# Fitting an antibody to a polar site on a NadS family protein

A surface rich in amides and charges poses a chemical problem: each polar group that a binder covers gives up water and needs a new partner. The site on this NadS family protein from Salmonella enterica is such a surface, a short polar loop among helices bearing both positive and negative charges.

Target sequence: EPARVTRYELADVKAIRAQLNVSQSEMAKVLGTSLDTIKSWEPGRRNPTGLAAKVLATIQANPKFFQELAAH

Starting antibody Fv: VH: EVQLVESGGGLVQPGGSLRLSCAASGFTSNNAIIHWVRQAPGKGLEWVASINLPVDLIYYADSVKGRFTISADTSKNTAYLQMNSLRAEDTAVYYCARDDLGYEPIAFSIDYWGQGTLVTVSS VL: DIQMTQSPSSLSASVGDRVTITCRASQSDDDLLAWYQQKPGKAPKLLIYSASNLYSGVPSRFSGSRSGTDFTLTISSLQPEDFATYYCQQYFLGVWTFGQGTKVEIK

Co-folded model of the target and the binder:
Amino acid sequence: EPARVTRYELADVKAIRAQLNVSQSEMAKVLGTSLDTIKSWEPGRRNPTGLAAKVLATIQANPKFFQELAAH
Amino acid sequence: EVQLVESGGGLVQPGGSLRLSCAASGFTSNNAIIHWVRQAPGKGLEWVASINLPVDLIYYADSVKGRFTISADTSKNTAYLQMNSLRAEDTAVYYCARDDLGYEPIAFSIDYWGQGTLVTVSS
Amino acid sequence: DIQMTQSPSSLSASVGDRVTITCRASQSDDDLLAWYQQKPGKAPKLLIYSASNLYSGVPSRFSGSRSGTDFTLTISSLQPEDFATYYCQQYFLGVWTFGQGTKVEIK
């Protein structure tokens, strides 16, 4: 299996959000970003990068992290 | 056809415990949220707890937090509500309910309900 | 805490009347509100989801709308089978909140 790089594992933001059962607006609030940013990520026009990509990957691997984020 | 059948209700003294079951059929258990919603006699609906089955995320109403535990056994298509330290105000008909997870707006509403099981907490 | 204020608590109307029930959400950034009908001794049935979408099999005389934090369920021409209690429900980040209910009685 090839070495993992962040570009190979682009976050499927829509799939993550659907499994968490949250709206785009709620996702934006929890992640501390704008609704427009969430809307640009889901069809793939822009990809999450930097901190956002790390946070999304962490949520995907451990959905309870999202629940902790939402509490704060 | 989606069907939800609650069981395990009955009479219990304050401070006691009771375990409710919700047997589900006619849907894929891996892509759903299961709820418990209660209704005290003559009163309105009160959401109690939910479990998001695919990701195992659990939420409780403040009124039951620390006393009730929701769980599921997907191999049996069954969800449970363990109720401890019961109080008179927990007296209600308890409904099992479900929504399907998905990308559609209906995922934020509850379209499948069981018939309910009565829990009476009385001395 | 998310709170729902549903009004009126009860109303009486005649067959054919237009009936309006209002639910005020304390916090809502989107249309995550549903309406349910419950008849005595029965489980609730979903009528409207996402504020305005009619659930499958629900008669078209039922409709939902939103203005700000006020959500409205309308029955355009009340029928005898519409005698029931109606509940709104809001969703926010895993928490489900119901209004206190509106009992609709036929005169």
């Amino acid at each position: 299996e090839p070495a993992r790089v962040t570009r190979y594992e682009l976050a499927d933001v829509k799939a993550i959000r659907a499994q968490l059962n949250v709206s785009q607006s709620e996702m934006a609030k929890v992640l501390g970003t704008s609704l427009d940013t969430i809307k640009s990520w889901e069809p793939g026009r822009r990809n999450p990068t930097g901190l956002a990509a790390k946070v999304l990957a962490t949520i995907q691997a451990n959905p309870k992290f999202f629940q902790e984020l939402a509490a704060h | 056809e989606v069907q939800l059948v609650e069981s395990g209700g009955g009479l219990v003294q304050p401070g006691g415990s009771l375990r409710l079951s919700c047997a589900a059929s006619g849907f894929t258990s891996n892509n759903a949220i299961i709820h418990w919603v209660r209704q005290a006699p003559g009163k309105g609906l009160e959401w109690v707890a939910s479990i998001n089955l695919p990701v195992d995320l659990i939420y409780y109403a403040d009124s039951v937090k620390g006393r009730f535990t929701i769980s599921a056994d997907t191999s049996k298509n069954t969800a449970y509500l363990q109720m401890n330290s019961l109080r008179a105000e927990d007296t209600a008909v308890y409904y099992c309910a479900r929504d399907d997870l998905g990308y559609e707006p209906i995922a934020f509403s509850i379209d499948y309900w069981g018939q309910g099981t009565l829990v009476t907490v009385s001395s | 805490d998310i709170q729902m204020t549903q009004s009126p608590s009860s109303l009486s109307a005649s067959v054919g009347d237009r009936v309006t029930i209002t639910c005020r959400a304390s916090q809502s950034d989107d249309d995550l509100l549903a309406w349910y009908q419950q008849k005595p001794g029965k489980a609730p049935k979903l009528l409207i989801y996402s504020a305005s979408n009619l659930y499958s099999g629900v008669p078209s005389r039922f409709s939902g709308s939103r203005s700000g934090t006020d959500f409205t369920l309308t029955i355009s021409s009340l029928q005898p089978e519409d005698f029931a209690t109606y509940y709104c429900q809001q969703y926010f980040l895993g928490v489900w909140t119901f209004g206190q209910g509106t009992k609709v009685e036929i005169k």

All structures and outcomes here are computed from models of the interface, not measured. Binder residues carry H: or L: for the heavy or light chain, and target residues have no prefix. Numbering is sequential along each chain. Each mutant is built on and compared with the current lead, initially the starting design.

## The loop and its neighbouring helices

The first mutant has threonine in place of L:Asp29, which forms a salt bridge with Lys29, and isoleucine in place of L:Asp30, which hydrogen-bonds to Ser23. Predicted binding is sharply reduced, and no reliable pose emerges. Isoleucine's side chain cannot hydrogen-bond, which may matter, but the two swaps cannot be judged separately.

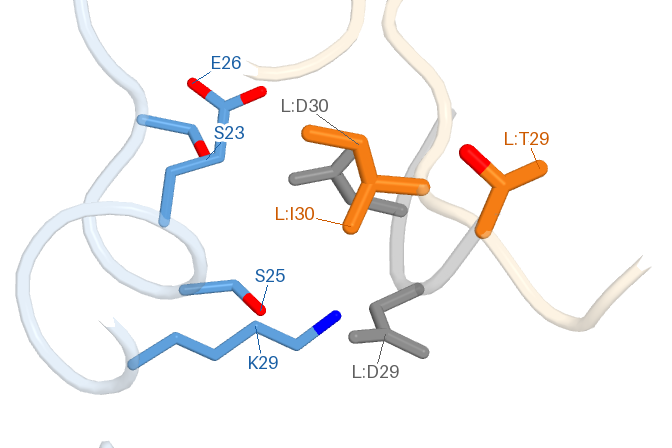
Threonine at L:29 and isoleucine at L:30, overlaid on the starting pose near Ser23, Glu26 and Lys29, with old side chains gray, new ones orange and target residues blue. The close-ups each come from a single predicted structure, whose polar contacts are dashed; the text counts only contacts that most of the models share.

Next, leucine takes the place of H:Ile33, which rests against Asn21, and phenylalanine that of L:Leu32, which grazes Ser23 and Glu26. The pair is predicted to be severely damaging. The model cannot place the antibody with confidence; altered branching or added bulk may crowd the loop.

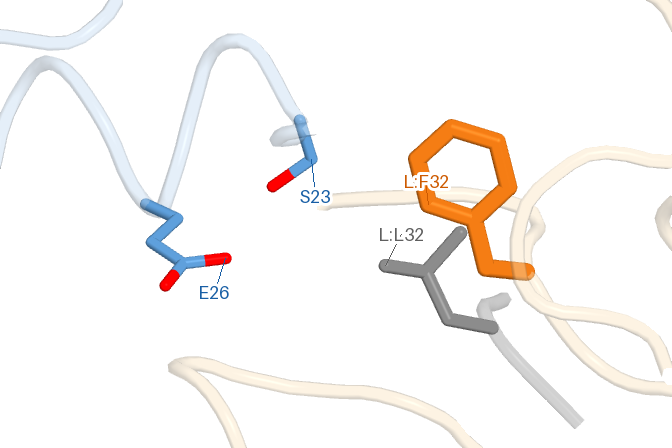
Phenylalanine in place of L:Leu32, near Ser23 and Glu26.

H:Leu57 lies across Pro63, Lys64 and Gln67, and H:Leu101 contacts Asn21. With valine and tyrosine in their respective places, the mutant comes out far behind in the prediction. Its pose is uncertain, so we can only infer that valine is too short or tyrosine too large.

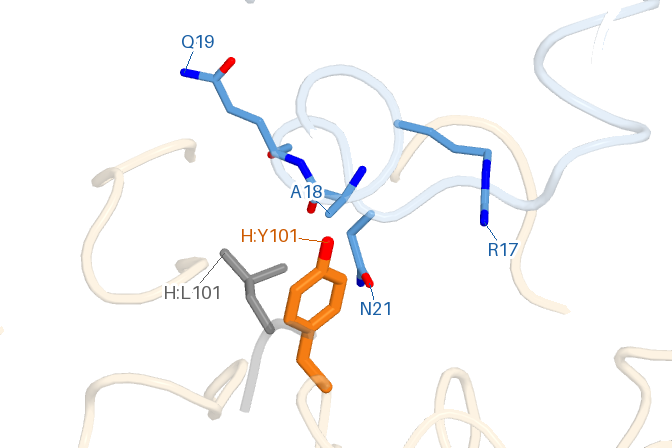
Tyrosine in place of H:Leu101, near Ala18, Gln19 and Asn21.

Now consider phenylalanine in place of H:Tyr103, which covers Lys14, Ala15 and Ala18, with arginine in place of L:Phe92, which leans on Glu26. Predicted binding falls steeply, leaving no dependable pose. Arginine might pair with Glu26, but nearby Lys29 could repel it.

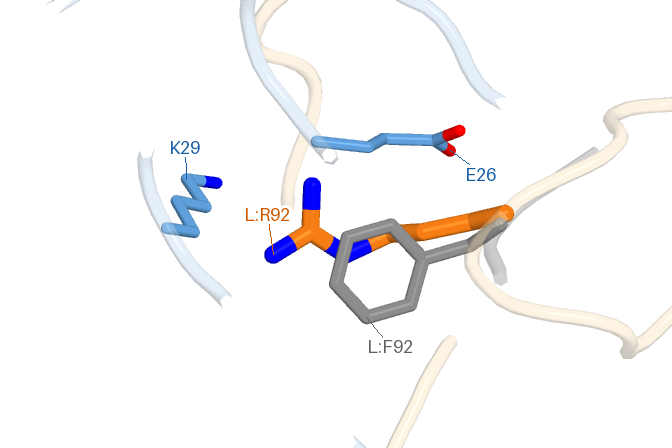
Arginine in place of L:Phe92, overlaid on the starting pose beside Glu26 and Lys29.

Isoleucine then replaces both H:Asp56, which brushes Lys64, and L:Leu93, which contacts Glu26 and Val30 and hydrogen-bonds to Glu26 through its backbone. These swaps are predicted to be very damaging, and the pose is unresolved. Branching close to the backbone might disturb that hydrogen bond.

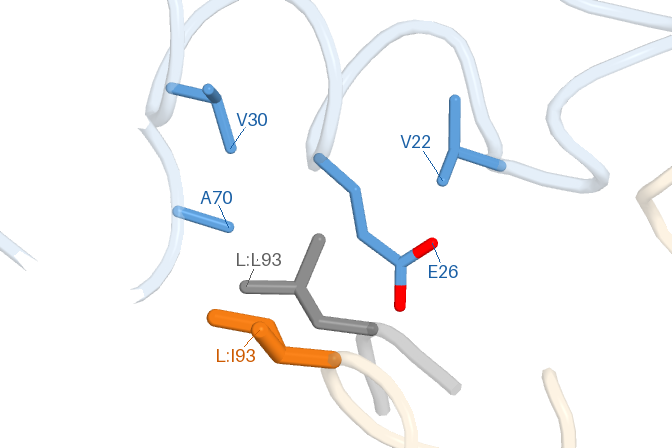
Isoleucine in place of L:Leu93, overlaid on the starting pose near Glu26 and Val30.

## Around Asn21 and Glu26

The next mutant has valine in place of H:Ile33, beside Asn21, and lysine in place of L:Tyr91, which hydrogen-bonds to the Asn21 backbone and lies against Asn21 and Glu26. Predicted binding is improved, and this becomes the current lead. L:Lys91 keeps the hydrogen bond and adds a salt bridge with Glu26, while H:Val33 still touches Asn21. Elsewhere, H:Asp99 gains a hydrogen bond to Asn21, L:Leu32 settles against Ser23, and L:Phe92 reaches Lys29. Charge pairing is a plausible reason, though the smaller valine may also let the loop sit closer.

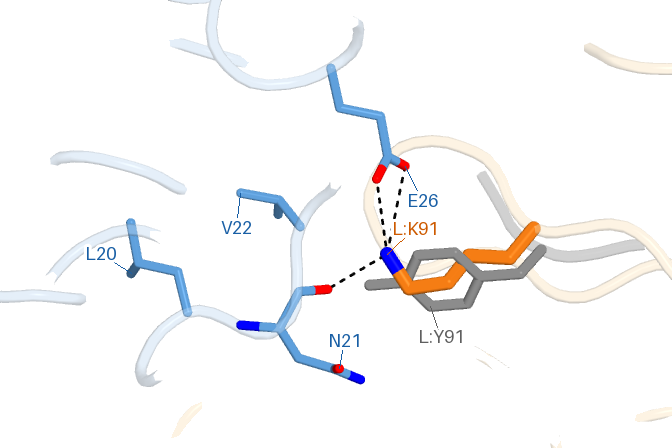
Lysine in place of L:Tyr91, near Asn21, Val22 and Glu26.

Take threonine in place of H:Val33, against Asn21, and serine in place of L:Phe92, against Glu26 and Lys29. This mutant comes out behind in the prediction. Threonine hydrogen-bonds to Asn21, but serine hardly reaches Glu26, and a salt bridge that the lead makes between H:Asp56 and Lys64 disappears. An extra hydrogen bond evidently does not guarantee a better interface.

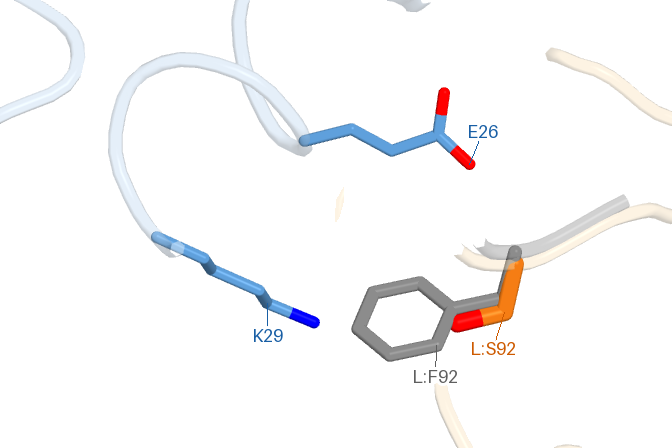
Serine in place of L:Phe92, beside Glu26 and Lys29.

Another pairing puts threonine in place of H:Tyr59, which rests on Gln67, and arginine in place of L:Phe92, on Glu26 and Lys29. Predicted binding is greatly reduced, with no trustworthy pose. Both mutants with this arginine fare poorly, consistent with repulsion from Lys29, although each carries a second swap.

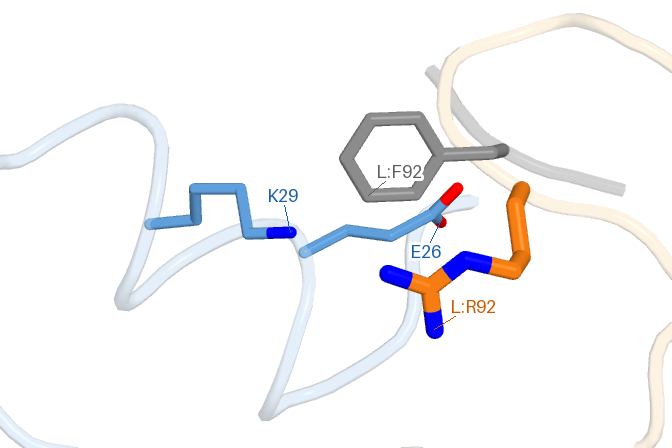
Arginine in place of L:Phe92, near Glu26 and Lys29.

## The light chain's contacts with Glu26 and Lys29

H:Asp56 and L:Asp29 form salt bridges with Lys64 and Lys29, respectively. Glutamate in place of the first and asparagine in place of the second are predicted to be tolerated, with little change, and the lead stays. Glutamate only grazes Lys64, and asparagine lightly touches Ser25 and Leu35. Both bridges seem dispensable, perhaps because water competes well for these charges.

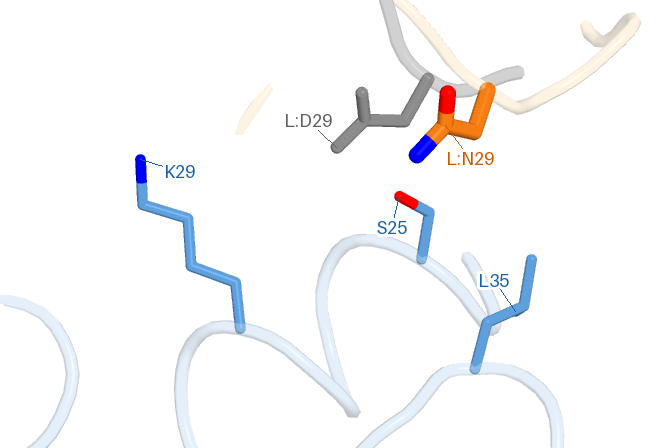
Asparagine in place of L:Asp29, near Ser25, Lys29 and Leu35.

Aspartate in place of H:Leu101, against Asn21, comes with leucine in place of L:Phe92, against Glu26 and Lys29. The prediction puts this mutant far behind. Both new side chains make only faint contact, and L:Leu93 loses Val30, although L:Asp29 gains a hydrogen bond to Ser25. Looser packing around Asn21 and Val30 may explain the decline.

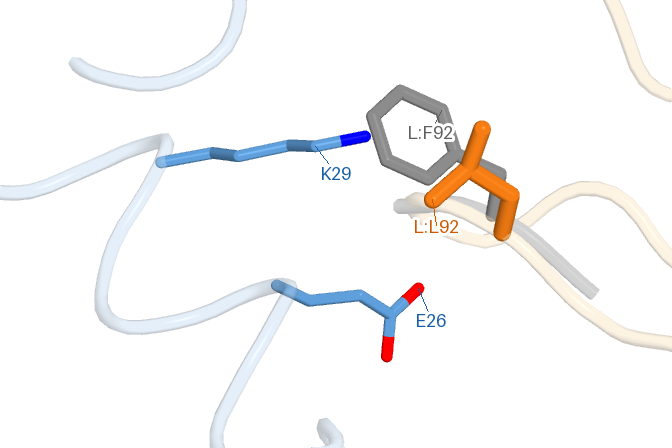
Leucine in place of L:Phe92, beside Glu26 and Lys29.

Now tyrosine replaces both L:Lys91, partner of Glu26 and the Asn21 backbone, and L:Phe92, which contacts Glu26 and Lys29. Predicted binding is much reduced. L:Tyr91 keeps the hydrogen bond and lies against Glu26, while L:Tyr92 scarcely touches the target. H:Tyr103 gains contact with Ala15, but H:Asp56 loses its bridge. Glu26 now lacks its lysine partner and has the like-charged L:Asp30 close by, a likely penalty.

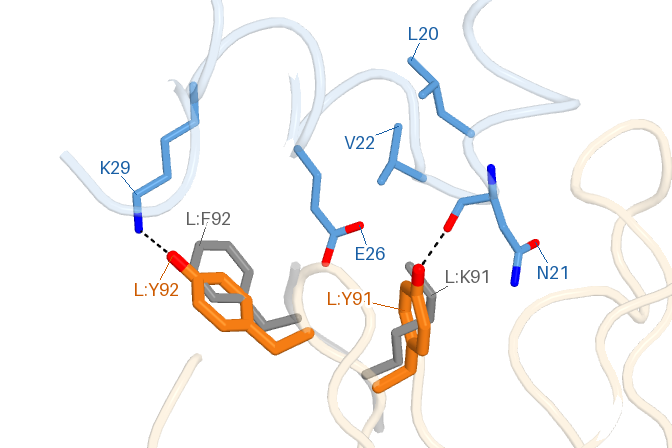
Tyrosines in place of L:Lys91 and L:Phe92, near Asn21, Glu26 and Lys29.

## The heavy chain's contacts with the helices

This mutant has tyrosine in place of H:Leu57, which spans Pro63, Lys64 and Gln67, and lysine in place of L:Leu32, against Ser23. The combination is predicted to be strongly damaging. Tyrosine contacts Leu20, Pro63 and Gln67 and hydrogen-bonds to the Pro63 backbone, and L:Asp29 bonds to Ser25. However, lysine only skims Ser23, and Gln67 loses both H:Tyr59 and its hydrogen bond to the H:Ile58 backbone. The larger ring may gain its contacts by displacing its neighbours.

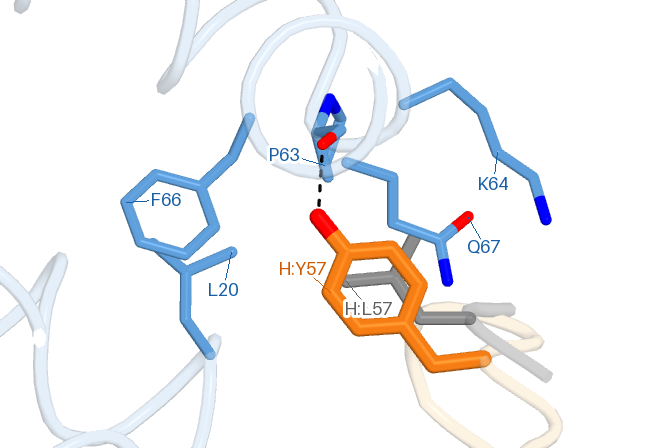
Tyrosine in place of H:Leu57, near Leu20, Pro63, Lys64 and Gln67.

Next comes tyrosine in place of H:Glu104, which brushes Lys14, with alanine in place of H:Ser109, which has no consistent target contact. Predicted binding is essentially unchanged, so the lead stays. Tyrosine lies against Arg17 and hydrogen-bonds to it, while alanine makes no steady contact. The new interaction may merely repay the water it displaces.

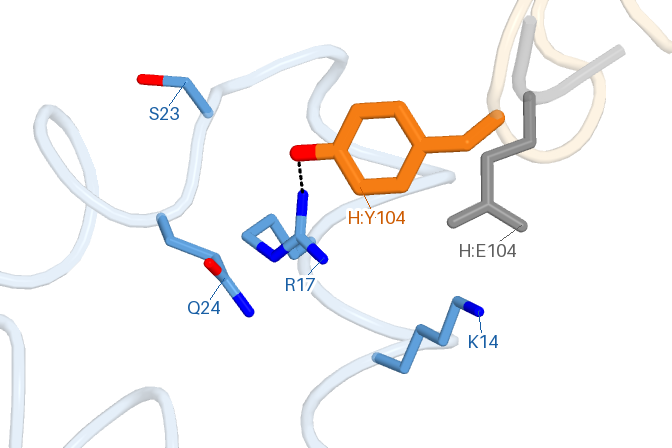
Tyrosine in place of H:Glu104, near Lys14 and Arg17.

Tryptophan then takes the place of H:Tyr59, on Gln67, and leucine that of L:Lys91, which engages Glu26 and the Asn21 backbone. The mutant comes out far behind in the prediction, without a credible pose. Leucine's side chain can supply neither polar interaction, and tryptophan may also fit poorly.

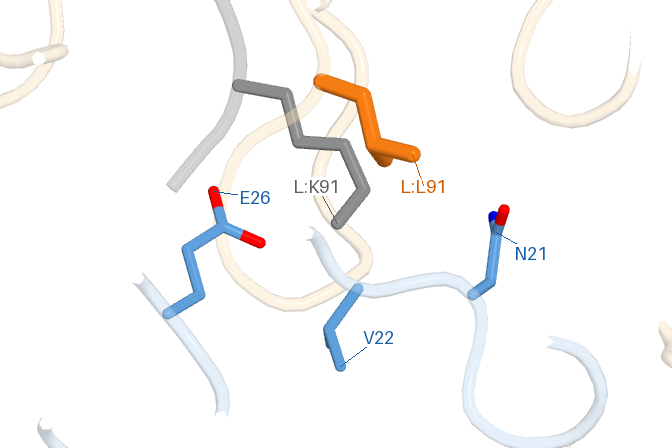
Leucine in place of L:Lys91, near Asn21, Val22 and Glu26.

Consider threonine in place of H:Val55, against Gln19 and Pro63, with aspartate in place of L:Phe92, against Glu26 and Lys29. The pair is predicted to be advantageous and becomes the current lead. Threonine keeps valine's contacts, and H:Ile106 gains contact with Ala18. Yet aspartate sits near the like-charged Glu26, and the H:Asp56 bridge to Lys64 is lost. These contacts do not readily explain the gain, and neither swap can be credited alone.

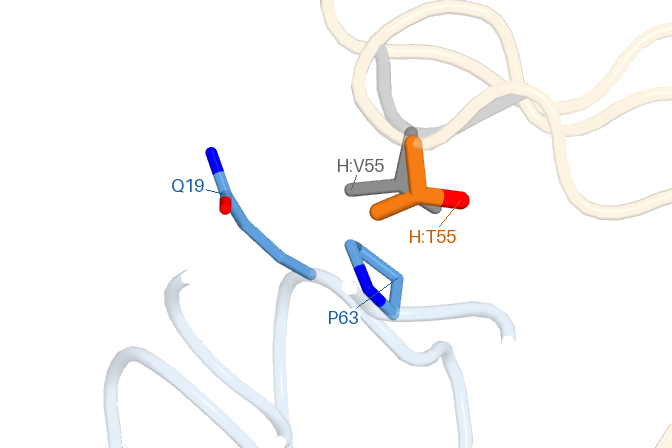
Threonine in place of H:Val55, beside Gln19 and Pro63.

## What the site asks of a binder

The best design carries H:Val33, H:Thr55, L:Lys91 and L:Asp92. It comes out far ahead of the start in the prediction, with a moderately confident modelled interface.

Its sequence: VH: EVQLVESGGGLVQPGGSLRLSCAASGFTSNNAVIHWVRQAPGKGLEWVASINLPTDLIYYADSVKGRFTISADTSKNTAYLQMNSLRAEDTAVYYCARDDLGYEPIAFSIDYWGQGTLVTVSS VL: DIQMTQSPSSLSASVGDRVTITCRASQSDDDLLAWYQQKPGKAPKLLIYSASNLYSGVPSRFSGSRSGTDFTLTISSLQPEDFATYYCQQKDLGVWTFGQGTKVEIK

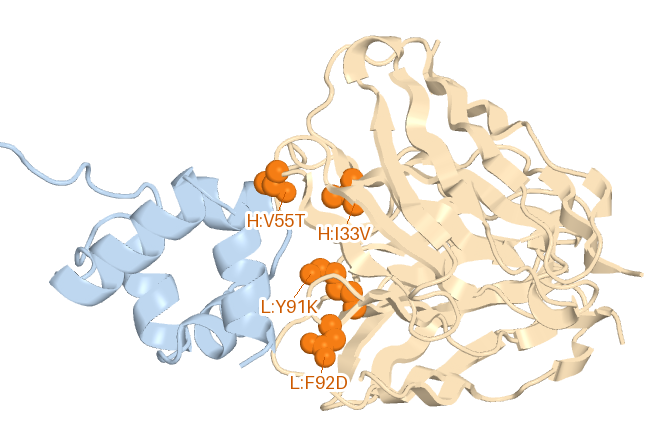
The whole final complex, with the target pale blue, the binder pale orange and side chains that differ from the start as orange spheres.

The predictions favor surrounding Asn21 with compact nonpolar side chains at H:33 and H:101, alongside a hydrogen-bonding aspartate at H:99. They favor lysine at L:91, which serves both the Asn21 backbone and Glu26. H:Phe108 covers the target's loop, L:Leu32 and L:Asp30 offer Ser23 packing and a hydrogen bond, and L:Leu93 joins Glu26, Val30 and Phe66. On the other flank, H:Asn52 bonds to the Gln19 backbone, while H:Leu57, the H:Ile58 backbone and H:Tyr59 hold Gln67.

The salt bridges to Lys29 and Lys64 appear optional, and L:92 need not be aromatic. Since every mutant pairs two swaps, the cautions are inferences: the predictions argue against bulkier residues beside the Asn21 loop, resizing H:57 or H:59, arginine at L:92, and leaving Glu26 without a positive partner.